# Side-chain replacements in a nanobody against TusC

The starting design was a 126-residue nanobody (VHH) directed at TusC, a sulfurtransferase complex subunit. The prediction could not place it on the target with confidence, so its contacts were unknown.

Target sequence: MSIAVIQTQNAKHNVAWHGQDMLLALASMDLNPQLILTGGGIELWLNNHDEIRNNRSLQKRYAMLELFDCPAPWINQRELDAVGYDADDFIAEVEILDDDAWQQRLADLTKVLTY

Starting nanobody: EVQLVESGGGLVQAGGSLRLFCAASGFTSSIDPRAWLRQAPGKRREWVADITIRGRTNYADSVKDRFTISRDNAKNTVSLQMNSLKPEDTAIYFCARLDLPDDYDDDDRASYFGYWGQGTQVTVSS

Computed backbone of the complex, before any changes:
Amino acid sequence: MSIAVIQTQNAKHNVAWHGQDMLLALASMDLNPQLILTGGGIELWLNNHDEIRNNRSLQKRYAMLELFDCPAPWINQRELDAVGYDADDFIAEVEILDDDAWQQRLADLTKVLTY
Amino acid sequence: EVQLVESGGGLVQAGGSLRLFCAASGFTSSIDPRAWLRQAPGKRREWVADITIRGRTNYADSVKDRFTISRDNAKNTVSLQMNSLKPEDTAIYFCARLDLPDDYDDDDRASYFGYWGQGTQVTVSS
């Protein structure tokens, strides 16, 4: 089973925190979920775009994915180019996919949860 | 309730070896990330080694190539093989597990493991 969590909103939105909770829960169950960042969700990985709620940093909570051996998030190259960011703007590793790879990777997923 | 119980500590001469064990109870699963932390007198608790959910291992530079973390999921145990022990390895060693950090620090990997047992003393004499 290939499960993905798509994050579409930045850290100022409640759904971004709900999506993070879901991702970490899936990771803790050894389901190896794939994080996908699109739209406002790309800001979740950008330098200087963190948010603190209840003394928790959203971006620092993602650091726990390394302990669960979760893969780096996917971002579409064309979308990244449109907003003007590059790999040096991110807080951690990302996998940037061109349109062909993007479509193939998405087609291989069996379950997608969008936030 | 979750319990982590360390054992295997003791007194050993420099250059010697010890094997620490950690038994976990109160869990229905043994696949969560686990770590060994240690605390020497007058010093902060430091991260020694951890093992990821799929068994990949990480080590502090000070123990790399001398210590080996491993786990037995069937017995819900984690162990730390410590070879070539030095006096500076003297500390209380804690078995720990991931506990969702509220204020973790990337420069302090020990802060990721907010749940630990009572500890076992390791003393290395010169």

All structures and outcomes described here were computed from models of the interface, not measured. Residues are numbered sequentially along each chain, without an antibody numbering scheme. Every replacement lay in one of the nanobody's binding loops, CDR1 to CDR3, and each variant was compared with the running best, initially the starting design.

## 1. R54->L/D102->Q

The first variant removed a positive charge from CDR2 and a negative one from CDR3, neither with a known partner. It came out behind in the prediction. Its placement was also uncertain, and the effects of the two replacements could not be separated.

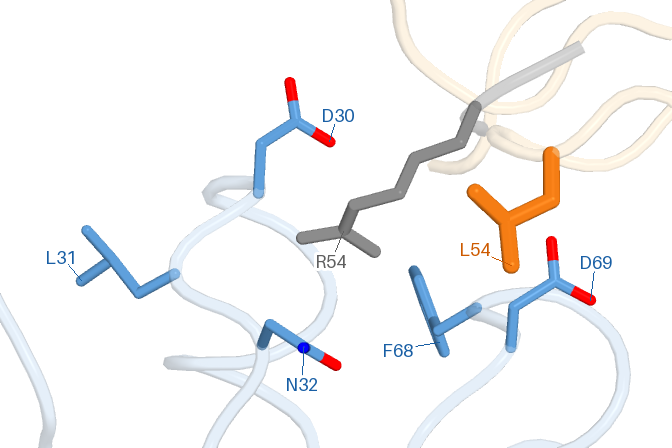
R54->L, with the old side chain in gray, the new one in orange, and target residues including D30, F68 and D69 in blue. Each close-up shows one of several predicted models, with close polar atoms joined by dashes; the text follows the consensus of the predictions, so the two can differ.

## 2. D50->R

This replacement reversed the charge of a CDR2 aspartate whose contacts were unknown. Predicted binding was reduced. No dependable pose emerged to show whether charge or size was responsible.

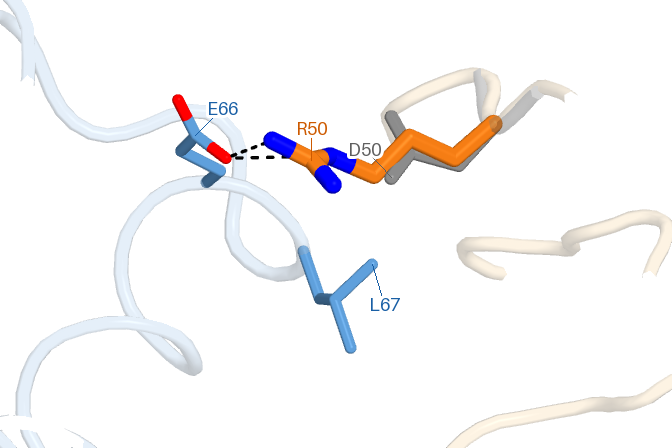
D50->R near target E66 and L67, with the old binder laid onto the new pose.

## 3. L98->N/Y112->V

In CDR3, a leucine became a polar asparagine and a tyrosine became a smaller valine. Predicted binding was essentially unchanged. The nanobody still lacked a settled position, and the pair was not kept.

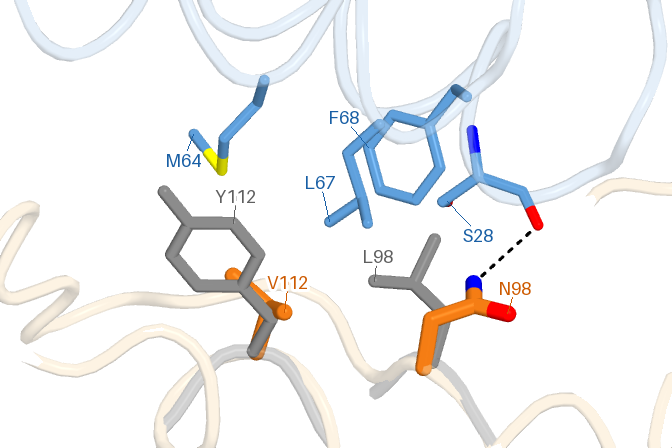
L98->N/Y112->V with target S28, M64, L67 and F68, the old binder overlaid on the new pose.

## 4. P33->N/R54->Y

A rigid CDR1 proline gave way to asparagine, and a CDR2 arginine to tyrosine. The modelled interface deteriorated. There were no trustworthy contacts, before or after, to explain why.

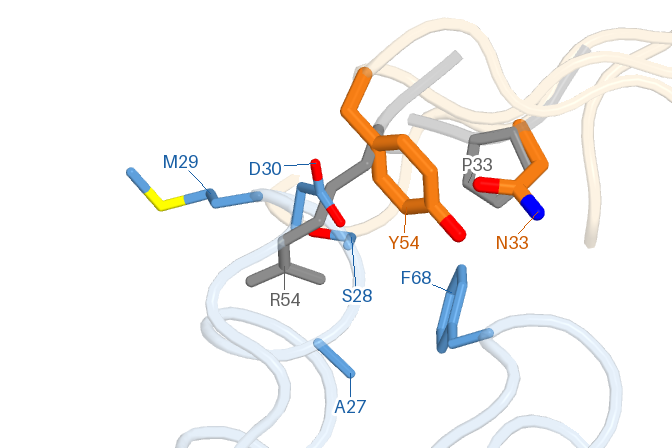
P33->N/R54->Y with target A27, S28, M29, D30 and F68, the old binder superimposed on the new pose.

## 5. T52->K

A small CDR2 threonine, with no assigned partner, became a long, positively charged lysine. This variant fell behind the running best in the prediction. Added length may have been a burden, although the pose was too uncertain to show it.

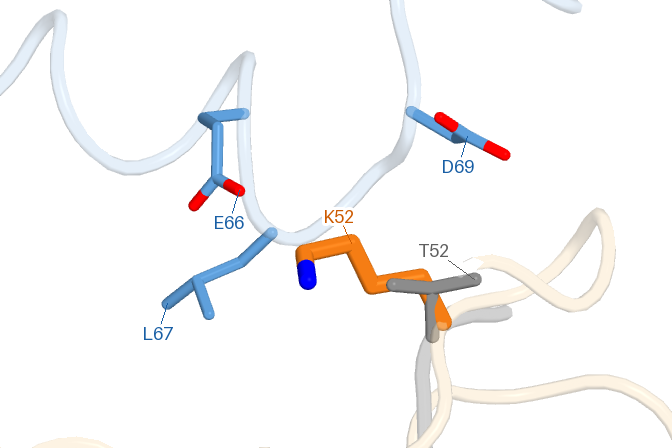
T52->K beside target E66, L67 and D69.

## 6. D102->R/F113->L

This variant combined a charge reversal with the removal of an aromatic ring, both in CDR3. Together they reduced predicted binding. With the nanobody still unplaced, neither change could be singled out.

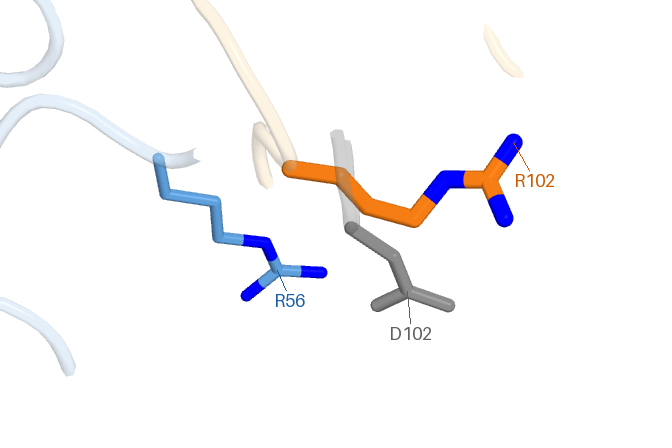
D102->R and target R56, with the old binder laid onto the new pose.

## 7. T52->L

Nanobody T52 was exchanged for leucine, which is larger and has no hydroxyl. The modelled interface deteriorated, again without a reliable pose. Since leucine is neutral, positive charge alone seemed unlikely to explain this position's sensitivity.

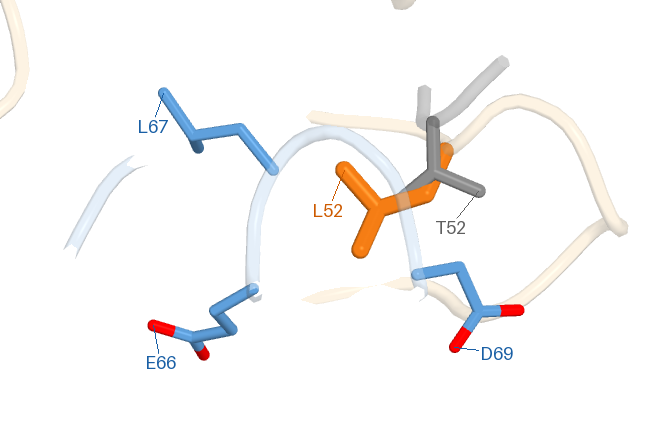
T52->L alongside target E66, L67 and D69.

## 8. T52->Y

Tyrosine at the same position retained a hydroxyl but carried it at the end of a bulky ring. The variant came out behind in the prediction. Its contacts were unresolved, but lysine, leucine and tyrosine are all larger than threonine, which suggested limited room.

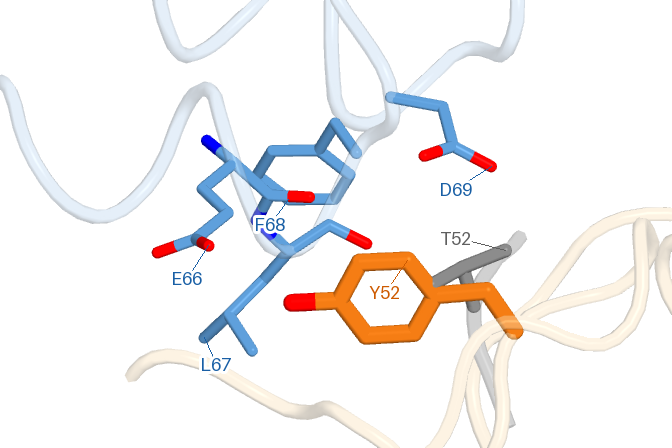
T52->Y with target E66, L67, F68 and D69.

## 9. R56->Y

The nanobody's own R56, in CDR2, traded its flexible, charged side chain for an aromatic one. Predicted binding was reduced. Neither version was placed firmly enough to reveal a cause.

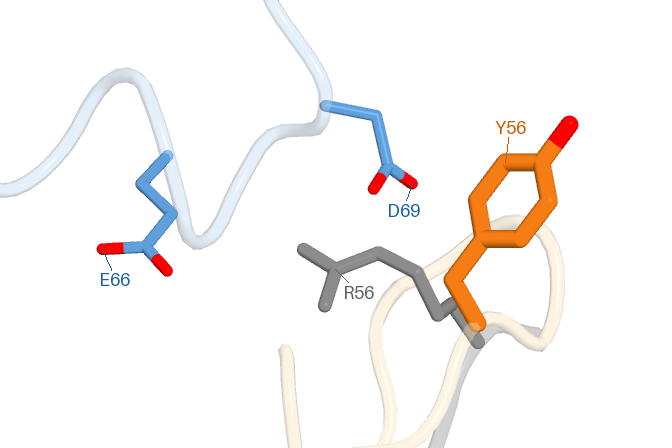
Nanobody R56->Y near target E66 and D69.

## 10. L98->G

Glycine removed the side chain of nanobody L98 altogether and allowed the CDR3 backbone more freedom. The variant finished about level in the prediction and was set aside. With no defined pose, this said little about what leucine might offer in a formed interface.

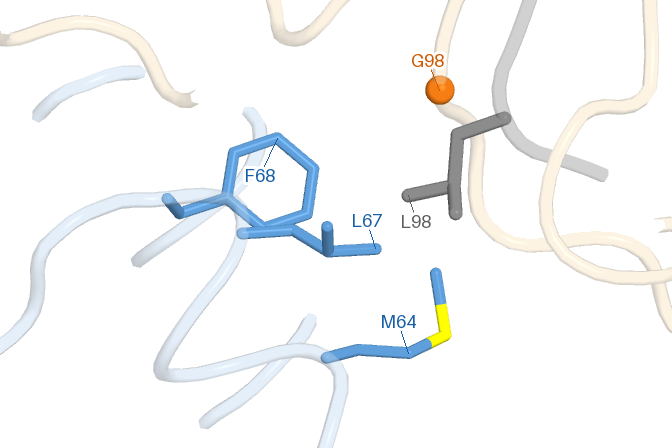
L98->G with target M64, L67 and F68.

## 11. Y112->N

Nanobody Y112, whose partners were undetermined, became a small polar asparagine. Predicted binding stayed about the same. N112 made no consistent contact with the target, and the starting design remained the running best.

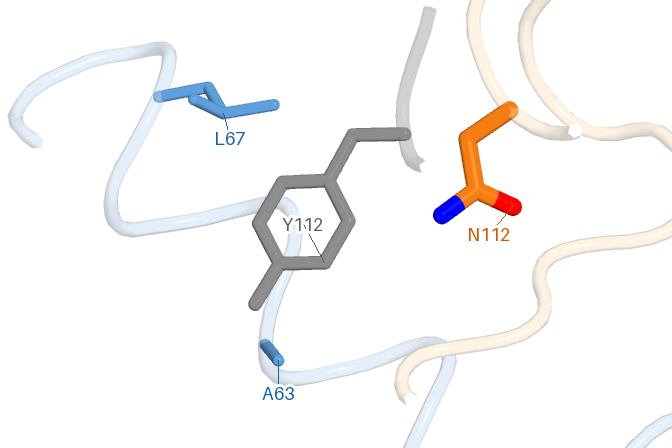
Y112->N near target A63 and L67.

## 12. P101->D

A CDR3 proline with no established contacts was replaced by aspartate. The modelled interface improved, and this variant became the running best.

The nanobody now had a defined pose, in which D101 lay against target R56 and hydrogen-bonded to it through its own backbone. Proline restricts backbone geometry, so removing it may have let the loop adopt a more suitable shape. A negative side chain was also a plausible match for the positive arginine.

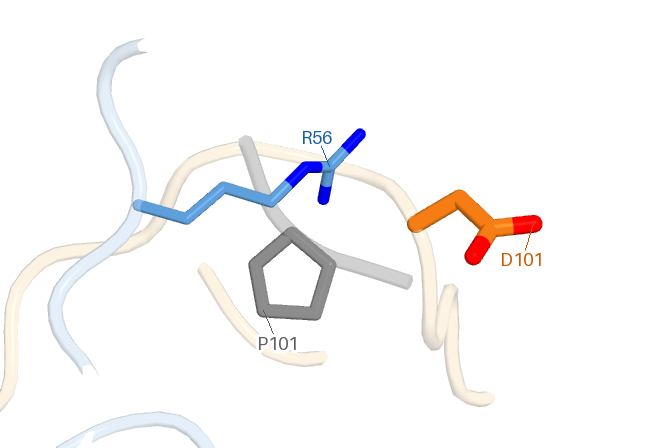
P101->D and target R56, with the old binder overlaid on the new pose.

## 13. T52->S/Y104->D

In the running best, T52 of CDR2 touched target L67 and D69 and hydrogen-bonded to the latter, while Y104 of CDR3 rested against target K60. Replacing them with serine and aspartate improved predicted binding, and both changes were carried forward.

Nanobody S52 kept the hydrogen bond and the contact with target L67. D104 formed a salt bridge, a close pairing of opposite charges, with target K60. Elsewhere, nanobody S111 gained a hydrogen bond to that lysine, and nanobody D103 came against target R56. Better polar pairing around the lysine was a plausible cause, but neither replacement was tested alone.

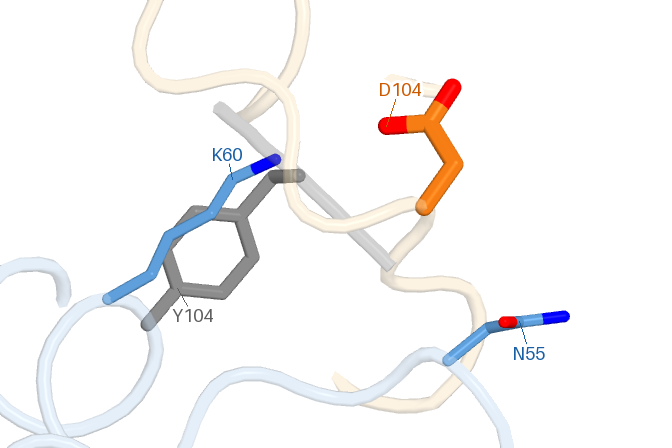
Y104->D with target N55 and K60, the old binder superimposed on the new pose.

## 14. S52->R

Arginine replaced the serine that touched target L67 and hydrogen-bonded to target D69. The variant came out far behind in the prediction, and the nanobody lost its defined pose.

An arginine near an aspartate can look attractive, but a salt bridge needs space and suitable geometry. As with the other large residues tried here, crowding was the likeliest explanation.

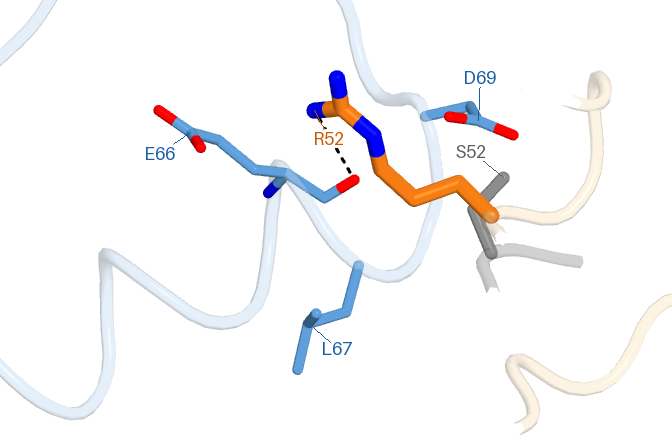
S52->R beside target E66, L67 and D69.

## 15. F113->L

Nanobody F113, which lay against target L67, was changed to leucine, this time on its own. Predicted binding was sharply reduced, and the complex could no longer be modelled with confidence. Both side chains are hydrophobic, so the size or flat shape of the ring probably mattered, either for covering the target leucine or for supporting CDR3.

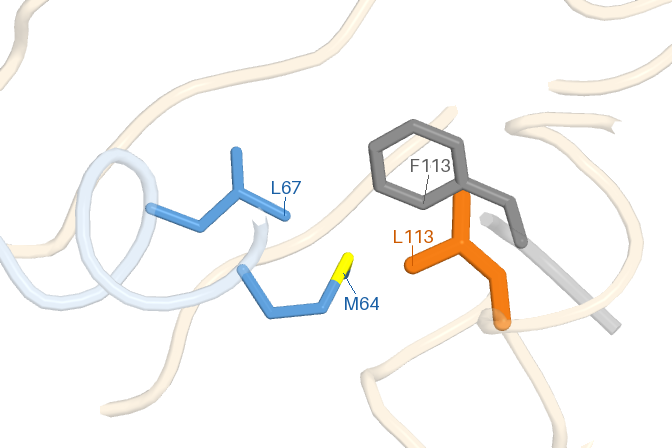
F113->L with target M64 and L67.

## 16. I53->R

Arginine was substituted for I53 in CDR2, which nestled against target F68 and used its backbone to hydrogen-bond with target L67 and D69. The modelled interface deteriorated.

R53 preserved those contacts and added a salt bridge to target D30 and a hydrogen bond to the backbone of target A27. Nanobody I31 also reached target D30. However, nanobody R54 lost its hydrogen bond to the backbone of target F68, and in CDR3, D103 left target R56 and D104 lost its salt bridge to target K60. The local gains apparently did not repay the losses elsewhere.

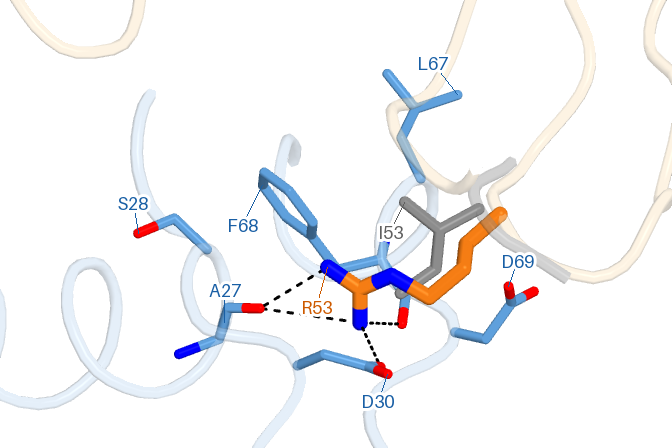
I53->R among target A27, S28, D30, L67, F68 and D69.

## 17. S111->D

The CDR3 serine that hydrogen-bonded to target K60 became aspartate. This left the variant behind the running best in the prediction.

D111 found no stable partner on the target, and the salt bridge between nanobody D104 and target K60 disappeared. Another negative charge in an already acidic loop may have disturbed the arrangement around the lysine.

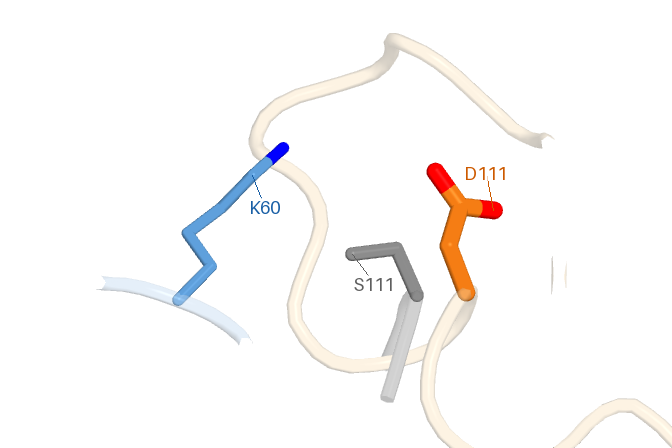
S111->D and target K60.

## 18. D102->P

Nanobody D102, which had no persistent contact with the target, was replaced by proline. The variant came out ahead in the prediction and became the running best.

P102 sat against target K60, R61 and M64. The backbones of nanobody D103 and D104 gained hydrogen bonds to target N55, while target R56 lost its hydrogen bond with the nanobody's D101 backbone and its packing with D103. The proline ring probably supplied useful nonpolar surface and may have steadied the loop. Removing a proline had helped just one position earlier, so its value depended on its exact location.

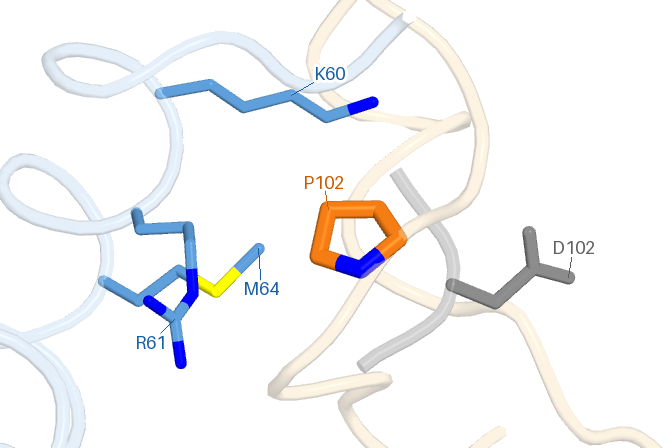
D102->P with target K60, R61 and M64.

## The final design and what the predictions favor

The best design overall carried T52->S/P101->D/D102->P/Y104->D. It came out far ahead of the start in the prediction, although confidence in its modelled interface was only moderate.

Final nanobody: EVQLVESGGGLVQAGGSLRLFCAASGFTSSIDPRAWLRQAPGKRREWVADISIRGRTNYADSVKDRFTISRDNAKNTVSLQMNSLKPEDTAIYFCARLDLDPDDDDDDRASYFGYWGQGTQVTVSS

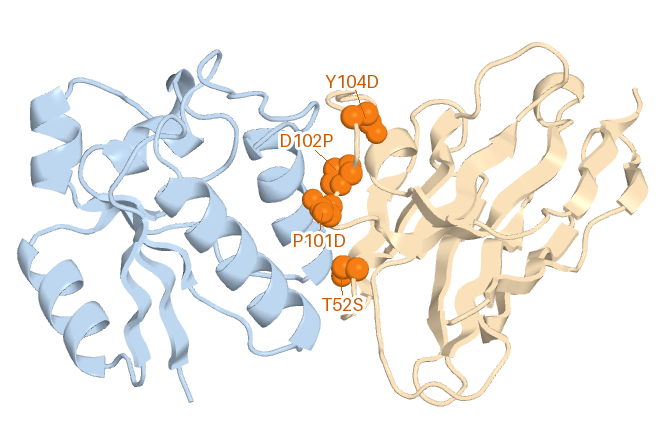
The whole final complex, with the target in pale blue, the nanobody in pale orange, and side chains that differ from the start as orange spheres.

The predictions favored nonpolar cover for the helical patch formed by target M64, L67 and F68. Nanobody P33, I53, L98, L100, P102, Y112 and F113 all contributed to it. The evidence was clearest for phenylalanine at 113 and proline at 102. Replacing L98 or Y112 made little difference, but both were tested only before a pose had emerged.

In CDR2, the predictions favored a small hydroxyl-bearing residue at 52, able to hydrogen-bond to target D69. Beside it, nanobody R54 and R56 formed salt bridges with target D30 and D69, respectively. In CDR3, they favored aspartate at 101, which paired with target R56 in the final model, and an aspartate at 104 with a neutral serine at 111 around target K60. Backbone hydrogen bonds to target N55 and a salt bridge from nanobody R109 to target E66 extended this polar network.

The changes to avoid, according to the predictions, were bulk at nanobody position 52, leucine at 113, arginine at 50 or 53, tyrosine at 56 and aspartate at 111. An opposite charge nearby on the target was not enough to justify a charged replacement, which also had to fit and leave the surrounding contacts intact.